# Comparing minibinder variants against AroM

The target is the bacterial protein AroM, or possibly one domain of it.

Target sequence: MKKKIGTITIGQSPRVDVVPEIKSVLGDNIEIVETGALDGLTRGEIESFKIEDNDYILVSRLQDGTSVKFAERNILLRLQKCIEKLENSGVEIIVFICTGCFPPVFKSNRLLIYPQTILHSVVPNLASSNKIGVFTPLCNQIRQTYDKWSESGKDIEVIAASPYESIEKIKKAALDMKEKNVDVIVMDCIGYNLKMKNMVRDITGKPVILPRTLIGRIIKEMLD

The binding site spans helix and loop surfaces, mixing charged and polar side chains with exposed leucines, prolines and valine. Facing it is a 64-residue minibinder with three helices.

Starting binder: SRRERVKDRIMYFATYALKHSPDALPLLEQLLKIEEMTNAELEVLLAGSKAEYDRVFAAREAAR

This is the structural model for those sequences.
Amino acid sequence: MKKKIGTITIGQSPRVDVVPEIKSVLGDNIEIVETGALDGLTRGEIESFKIEDNDYILVSRLQDGTSVKFAERNILLRLQKCIEKLENSGVEIIVFICTGCFPPVFKSNRLLIYPQTILHSVVPNLASSNKIGVFTPLCNQIRQTYDKWSESGKDIEVIAASPYESIEKIKKAALDMKEKNVDVIVMDCIGYNLKMKNMVRDITGKPVILPRTLIGRIIKEMLD
Amino acid sequence: SRRERVKDRIMYFATYALKHSPDALPLLEQLLKIEEMTNAELEVLLAGSKAEYDRVFAAREAAR
């Protein structure tokens, strides 16, 4: 019998740019049911969301392949509805396709997997000289990313380079990160892919943690 | 509409407080019911959410 996993994108489903790489780690004996917090919304409706000074900023992908940014508060109720939809579909666990830090507002009778929690349990323990490099998508996410990772007590270097733009921006950011001489690099967005990870590792010479594949390995360990 | 603006303000204040202070947890049960609330109940929740936001914000500024 195939086991069913629910995924929630903070953008629009299906995430054809993300889920195939996660599924390749999970193997063929897992069925993935996708939903998205922005499903059914137009770009105009999404862009009408206001972002204010103390908002946590999210970036994601629409069904048409373009990216969008918004405040986390704009989608929290929609995320709860996504959880309820997945519960009704019979999934065994639910995973957020996002490395964002969410307030504790969700309820489910399924295990909810938060990539942020997993990354923060793993990455700081890999930093032998207490120095972590972090890639974040947008410049206006730098402060929130720094604040999030500084809770680890490690020295944090944050560089912005979007996974939804030219890979040349990732290359430039990797050259900048190389000069920081960090112990380990985390690419802090589910949108970063294996090609980007390999480029960053090759340029910096440092270990790179890629959330989408790490989450896949954790889920596979739990379900095997 | 005013109802939607009030709900947006509640979410702004309450989610900040919930992210940064476990003492704000009593707001959670009310947030889960926000779509079912009357306008009068929303105004009460707005005031409570702002109070928690102000408390948490001030504590974080003092710790800097």

On the target, the site includes a polar loop from Glu52 to Tyr56, a helical stretch bearing Glu72, Arg73, Leu76 and Leu77, and a largely nonpolar loop from Cys101 to Lys107. All structures and outcomes here come from computation, not measurement. Each candidate is made from and compared with the parent, the best design up to that point.

## Candidate 1

Glu35, in binder helix 2, rests against target Leu77. Is it true that Glu35Leu would leave predicted binding unaffected?

Result: No, binding is predicted to drop sharply. The candidate has no reliable docked position, so its contacts cannot be read. Pairing leucine with leucine seems chemically reasonable, and the parent's contacts do not explain the loss.

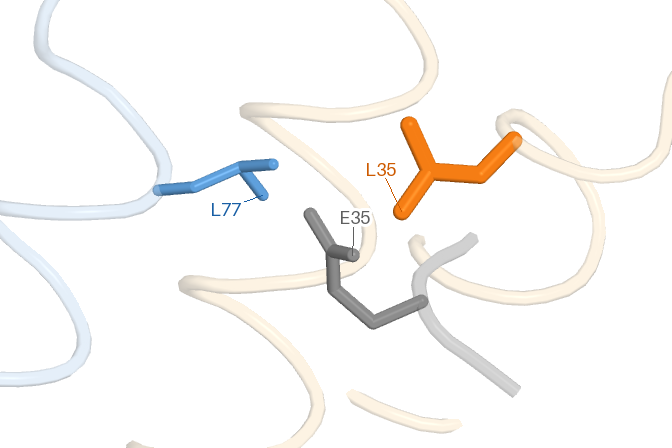
Glu35Leu is overlaid on the parent's pose beside target Leu77, with the old side chain gray, the new one orange and the target blue. These views use one predicted model apiece and draw its polar contacts as dashes; only those that persist from model to model count as bonds in the text.

## Candidate 2

In binder helix 1, Arg9 forms a salt bridge with target Glu52, while Tyr12 lies against target Glu52, Asn54, Asp55 and Arg73. Binder Glu29, in helix 2, has no consistent partner. Could Arg9Leu/Tyr12Glu/Glu29Trp give a tighter predicted hold?

Result: No, the modelled hold is much looser, and the binder's placement is uncertain. Removing a positive charge and adding a negative one beside an acidic loop plausibly causes repulsion, although no single mutation can be blamed.

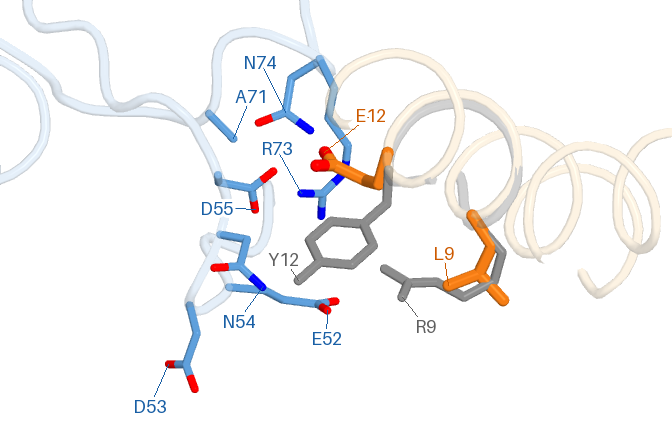
Tyr12Glu and Arg9Leu are overlaid on the parent's pose near target Glu52, Asn54, Asp55 and Arg73.

## Candidate 3

Besides its packing, binder Tyr12 makes a hydrogen bond to target Asn54. Is predicted binding increased, decreased or unchanged by Tyr12Asn?

Result: Greatly decreased, with no dependable model of the complex. Asparagine can form hydrogen bonds, but it is probably too short to span the target's polar loop and Arg73 as tyrosine does.

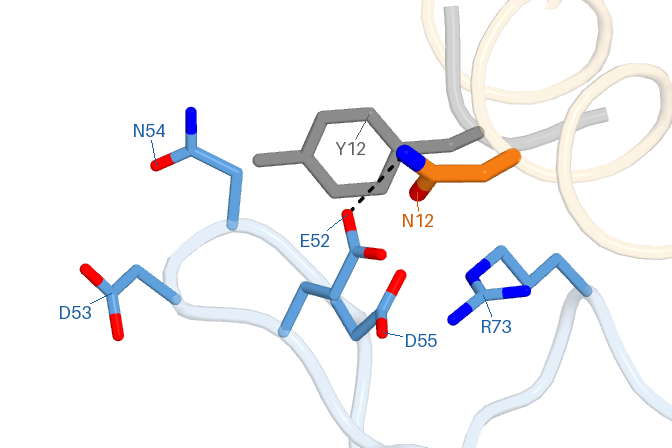
Tyr12Asn is shown with target Glu52 through Asp55 and Arg73.

## Candidate 4

Asp8, in binder helix 1, forms a salt bridge with target Arg73 but also sits near the like charge of target Glu52. Put plainly, does Asp8Leu help or harm predicted binding?

Result: It harms it severely, and no clear binding arrangement emerges. Leucine removes both the attraction and the repulsion, so the salt bridge appears to be worth more than the nearby acid costs.

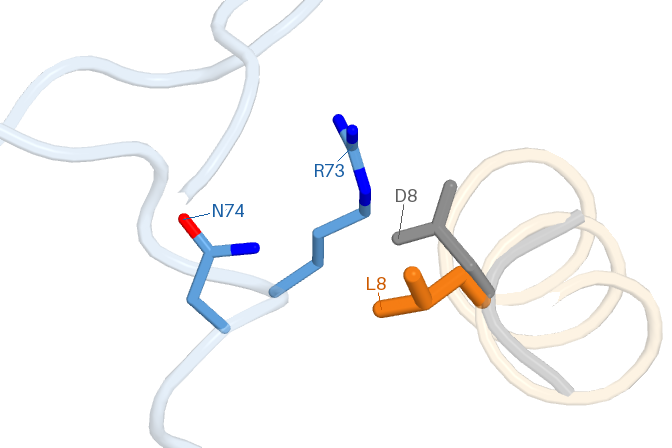
Asp8Leu is overlaid on the parent's pose beside target Arg73 and Asn74.

## Candidate 5

Binder Tyr12 and Tyr16, a turn apart in helix 1, both touch target Asn54, and binder Ile34 in helix 2 meets target Leu77. Is it true that Tyr12Asn/Tyr16His/Ile34Val would make no difference to predicted binding?

Result: No, predicted binding falls steeply, leaving the new contacts unresolved. Tyr12Asn is damaging alone and could account for this, so the effects of the other two mutations remain unknown.

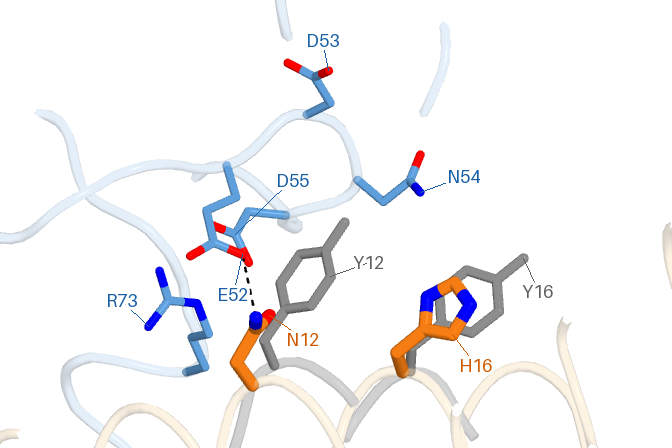
Tyr12Asn and Tyr16His appear with target Glu52 through Asp55 and Arg73.

## Candidate 6

Binder Glu35 lies against the nonpolar side chain of target Leu77. Could Glu35Val tighten the modelled hold?

Result: No, the predicted hold is far looser, and the binder cannot be placed with confidence. Valine is a poor helix former, but helix-friendly leucine also loses here. Glutamate's charge or polarity may therefore matter in a way the contacts do not reveal.

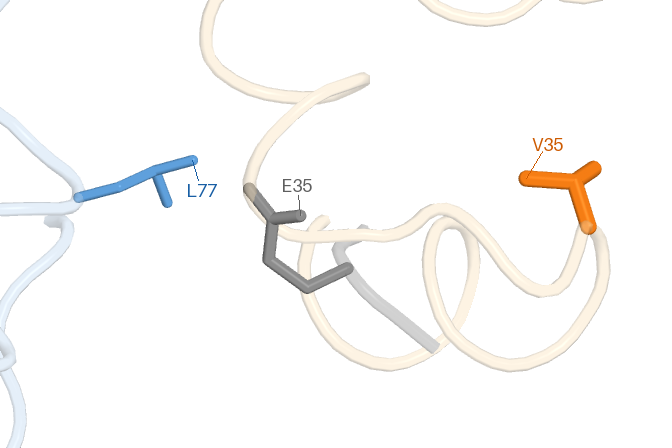
Glu35Val is overlaid on the parent's pose next to target Leu77.

## Candidate 7

Along binder helix 1, Arg9 pairs with target Glu52, Thr15 sits against target Leu76 and Pro103, and Leu18 grazes target Pro103 through Val105. How would you classify predicted binding after Arg9Lys/Thr15Trp/Leu18Phe: increased, decreased or unchanged?

Result: Decreased, with the docking left in doubt. Lysine keeps the positive charge, whereas the two added aromatic side chains may crowd the target's proline-bearing loop. Their separate effects are untested.

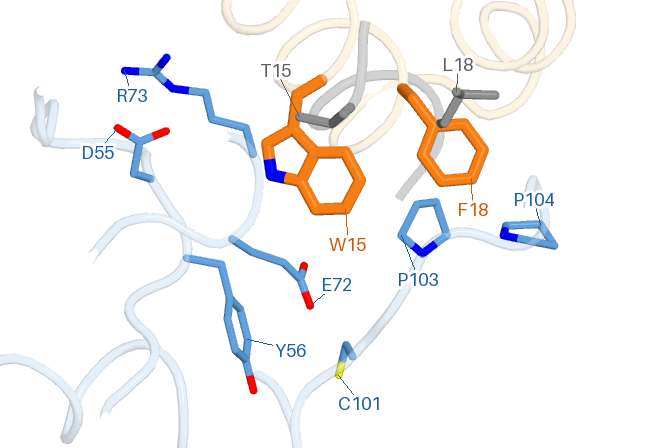
Thr15Trp and Leu18Phe are shown near target Tyr56, Glu72, Arg73, Pro103 and Pro104.

## Candidate 8

Tyr12Phe keeps the binder's ring, which lies against the target's polar loop and Arg73, but removes its hydroxyl. Does that help or harm predicted binding?

Result: It harms it, though less than Tyr12Asn does. The bound geometry is uncertain, but the comparison suggests that both ring packing and hydrogen bonding contribute.

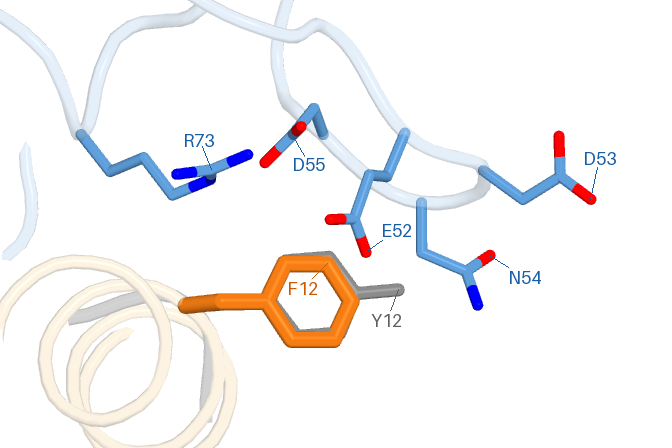
Tyr12Phe appears beside target Glu52 through Asp55 and Arg73.

## Candidate 9

Binder Tyr12 and Tyr16 share target Asn54 as a partner, and binder Glu35 meets target Leu77. Is it true that Tyr12Trp/Tyr16Leu/Glu35Leu would leave predicted binding as it is?

Result: No, binding is expected to drop greatly, and no trustworthy arrangement is found. Glu35Leu causes a large loss by itself, so this says little about tryptophan at binder position 12 or leucine at 16.

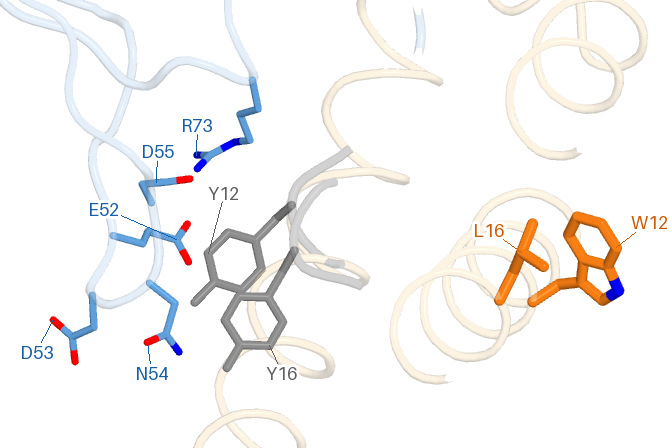
Tyr12Trp and Tyr16Leu are overlaid on the parent's pose near target Glu52 through Asp55 and Arg73.

## Candidate 10

Asp8Glu lengthens the binder side chain that pairs with target Arg73 by one methylene group while preserving its charge. Could it give a tighter predicted hold?

Result: No, the computed hold is much looser, with no settled position on the target. Charge alone seems insufficient in this parent, where the shorter, less flexible aspartate may position its carboxylate better.

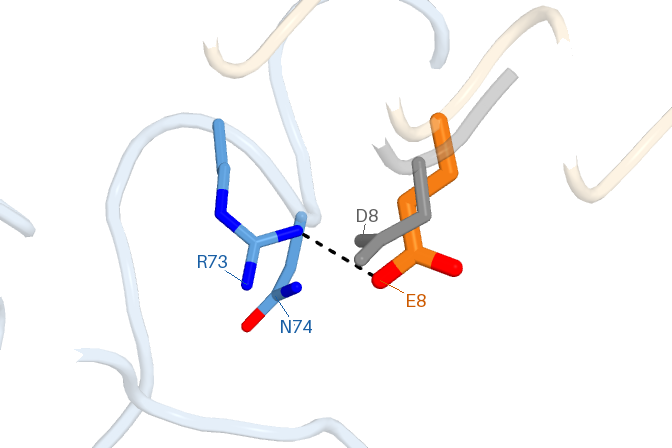
Asp8Glu is shown with target Arg73 and Asn74.

## Candidate 11

Binder Arg9 pairs with target Glu52 while lying near the positive target Arg73. In binder helix 3, Tyr53 hydrogen-bonds to target Asn54, which binder Phe57 only brushes. Is predicted binding increased, decreased or unchanged by Arg9Tyr/Tyr53Phe/Phe57Asn?

Result: Essentially unchanged, so the starting design remains the parent. Binder Tyr9 only skims target Glu52. Target Asn54 now has packing from binder Phe53, light contact from binder Asn57 and a hydrogen bond between its backbone and binder Tyr12. The lost polar interactions appear either dispensable or offset, perhaps partly by less repulsion from target Arg73.

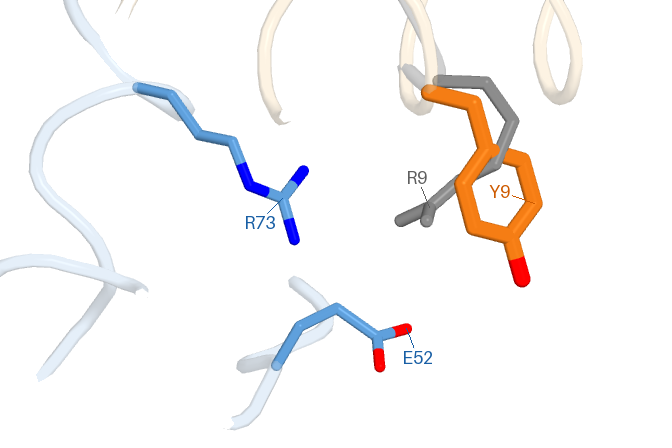
Arg9Tyr appears with target Glu52 and Arg73.

## Candidate 12

Binder Tyr12 reaches across target Glu52, Asn54, Asp55 and Arg73. In plain terms, does Tyr12Ser help or harm predicted binding?

Result: It harms it badly, and the model gives no reliable contacts. Serine retains a hydroxyl but holds it close to the backbone, suggesting again that this position needs reach and packing surface.

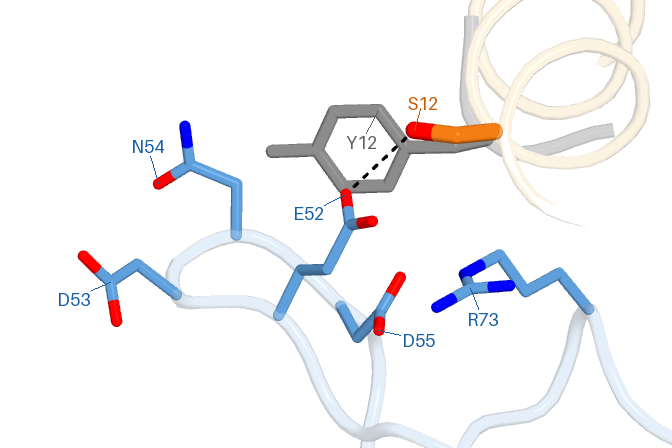
Tyr12Ser is shown near target Glu52 through Asp55 and Arg73.

## Candidate 13

Leu18, in binder helix 1, makes only glancing contact with target Pro103, Pro104 and Val105. Is it true that Leu18Met would leave predicted binding unaffected?

Result: No, predicted binding rises greatly, and this candidate becomes the parent. Binder Met18 settles against target Val105, probably because its flexible, unbranched chain reaches a surface that leucine cannot.

The surrounding packing shifts too. Binder Met11, Thr15 and Leu25 gain contact with target Leu77, Arg73 and Pro104, respectively. Binder Thr15 and Lys19 give up target Pro103, and binder Leu28 gives up target Pro104. Some of the benefit may thus come from better seating of the whole binder.

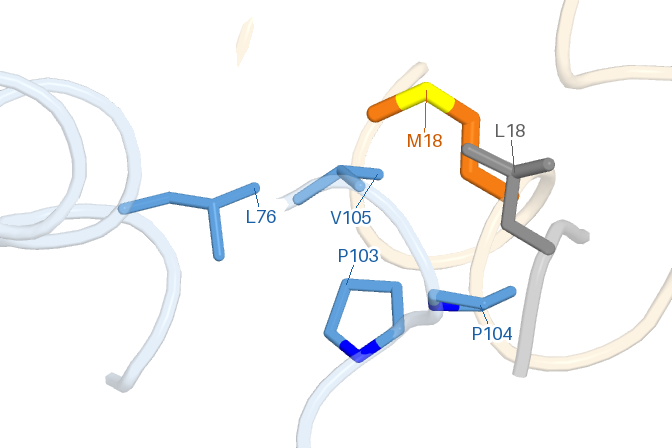
Leu18Met is shown with target Leu76, Pro103, Pro104 and Val105.

## Candidate 14

In the Met18 parent, binder Tyr12 hydrogen-bonds to target Asn54. Binder Lys19, in helix 1, forms a salt bridge with target Glu72, touches target Tyr56 and Cys101, and hydrogen-bonds to the latter's backbone. Binder Leu31, in helix 2, just reaches target Leu77. Could Tyr12Arg/Lys19Leu/Leu31Met tighten the predicted hold?

Result: No, the modelled hold stays similar, and the parent is kept. Binder Arg12 lies along target Glu52 and Arg73 and hydrogen-bonds to the backbone of target Asp53, while binder Arg9 loses its salt bridge. Binder Leu19 trades polar bonds for packing against target Tyr56, Cys101, Phe102 and Pro103, and binder Met31 remains marginal. Arginine may supply the reach and hydrogen bonding that position 12 needs, although gains and losses among the mutations could cancel.

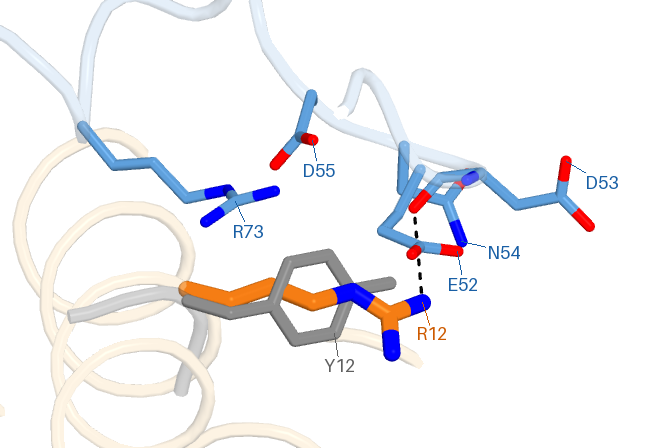
Tyr12Arg appears beside target Glu52 through Asp55 and Arg73.

## Candidate 15

Binder Asp8 still pairs with target Arg73 near target Glu52. With Met18 now in the binder, is predicted binding increased, decreased or unchanged by Asp8Glu?

Result: Decreased, though less severely than in candidate 10. Binder Glu8 keeps both the salt bridge and the unfavorable acidic neighbor, while binder Lys19 loses its packing against target Cys101. The extra length may nudge helix 1, but the contacts offer little explanation.

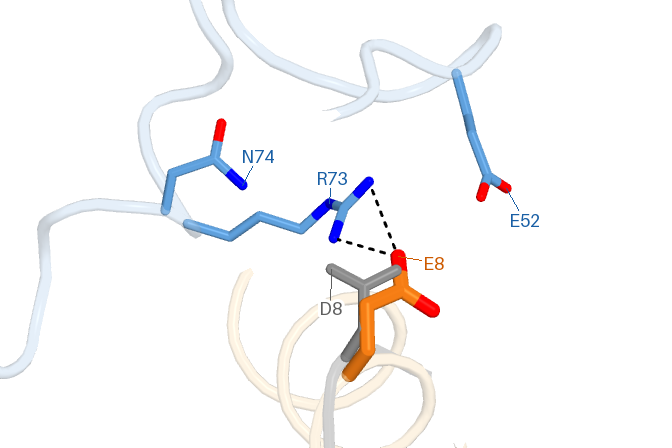
Asp8Glu is shown with target Glu52, Arg73 and Asn74.

## Candidate 16

Asp8Gln puts a neutral amide where the binder's acid attracts target Arg73 and repels target Glu52. Does it help or harm predicted binding?

Result: It harms it greatly. Binder Gln8 scarcely contacts target Arg73, and the salt bridge is gone. Similarly sized glutamate costs less in the same parent, which points to the negative charge as important.

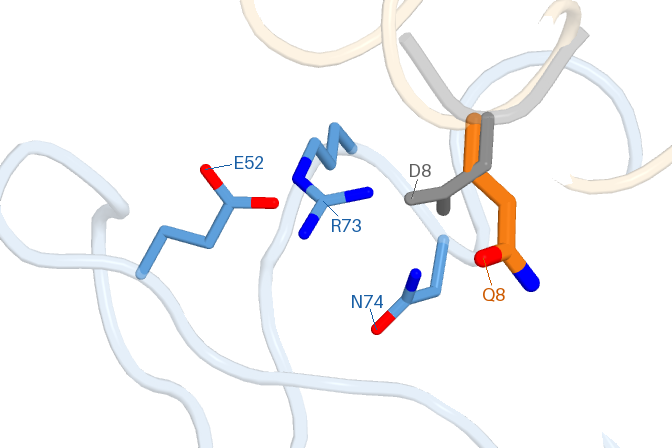
Asp8Gln is shown with target Glu52, Arg73 and Asn74.

## Candidate 17

Binder Asp8 pairs with target Arg73. In binder helix 2, Pro22 has no lasting target contact and Leu28 rests on target Val105. Is it true that Asp8Glu/Pro22Lys/Leu28Phe would leave predicted binding unaffected?

Result: No, binding is predicted to rise greatly, and all three mutations are carried forward. Binder Phe28 spreads across target Leu76, Leu77, Gln80, Val105 and Phe106, linking the helical stretch to the nonpolar loop. Binder Glu29 gains a salt bridge with target Lys107, and binder Leu32 meets target Gln80. Elsewhere in the binder, Glu8 keeps its salt bridge, Lys22 finds no steady partner, and Lys19 again loses packing against target Cys101.

The aromatic ring is the likeliest source of the gain, since Asp8Glu alone is unfavorable. However, Leu28Phe is never tested alone, and Pro22Lys could act indirectly by changing the backbone of helix 2.

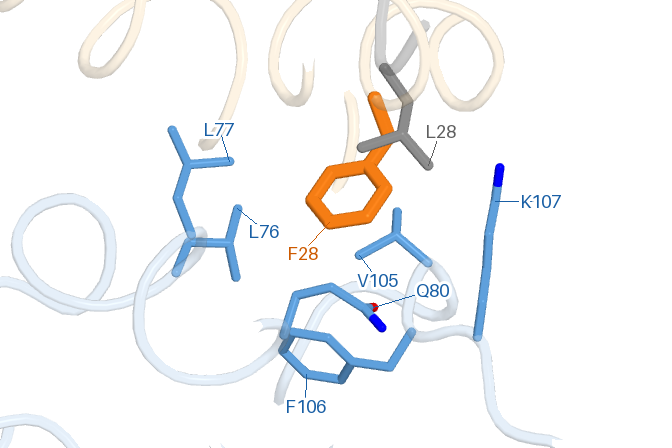
Leu28Phe appears among target Leu76, Leu77, Gln80, Val105, Phe106 and Lys107.

## What AroM asks of a binder

Candidate 17 is the best design overall, carrying Asp8Glu/Leu18Met/Pro22Lys/Leu28Phe. Its predicted binding is far better than that of the start, and its interface is modelled with confidence.

Final binder: SRRERVKERIMYFATYAMKHSKDALPLFEQLLKIEEMTNAELEVLLAGSKAEYDRVFAAREAAR

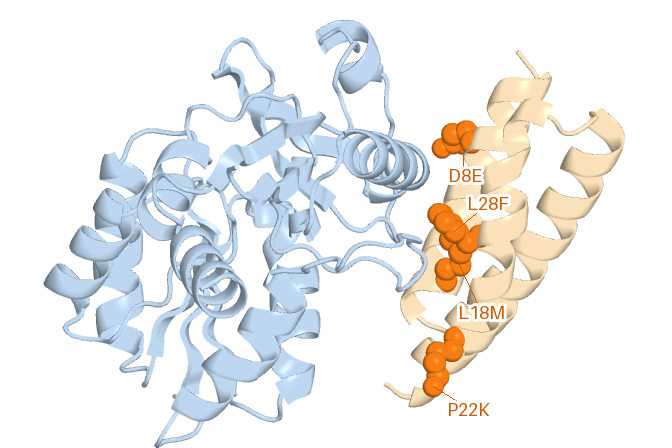
The final complex shows the target in pale blue and the binder in pale orange, with side chains that differ from the start as orange spheres.

The predictions favor well-fitted nonpolar side chains over target Leu76, Leu77 and Pro103 through Phe106. Methionine at binder position 18 has the clearest support, and phenylalanine at 28 is probably valuable. Binder Met11, Thr15 and Leu25 complete this packing.

On the polar side, they favor an acid at binder position 8 facing target Arg73. Aspartate wins the direct comparisons, even though the best design carries glutamate. Binder position 12 suits a long side chain that both packs and hydrogen-bonds, meaning tyrosine or possibly arginine. The polar bonds of binder Arg9, Lys19 and Tyr53 look more negotiable, at least in the combinations tried.

The predictions argue against neutralizing binder position 8, and against shortening Tyr12 or removing its hydroxyl. They also disfavor leucine or valine in place of binder Glu35, although that residue is not among the final design's steady contacts: a nonpolar neighbor on the target does not by itself justify a nonpolar mutation.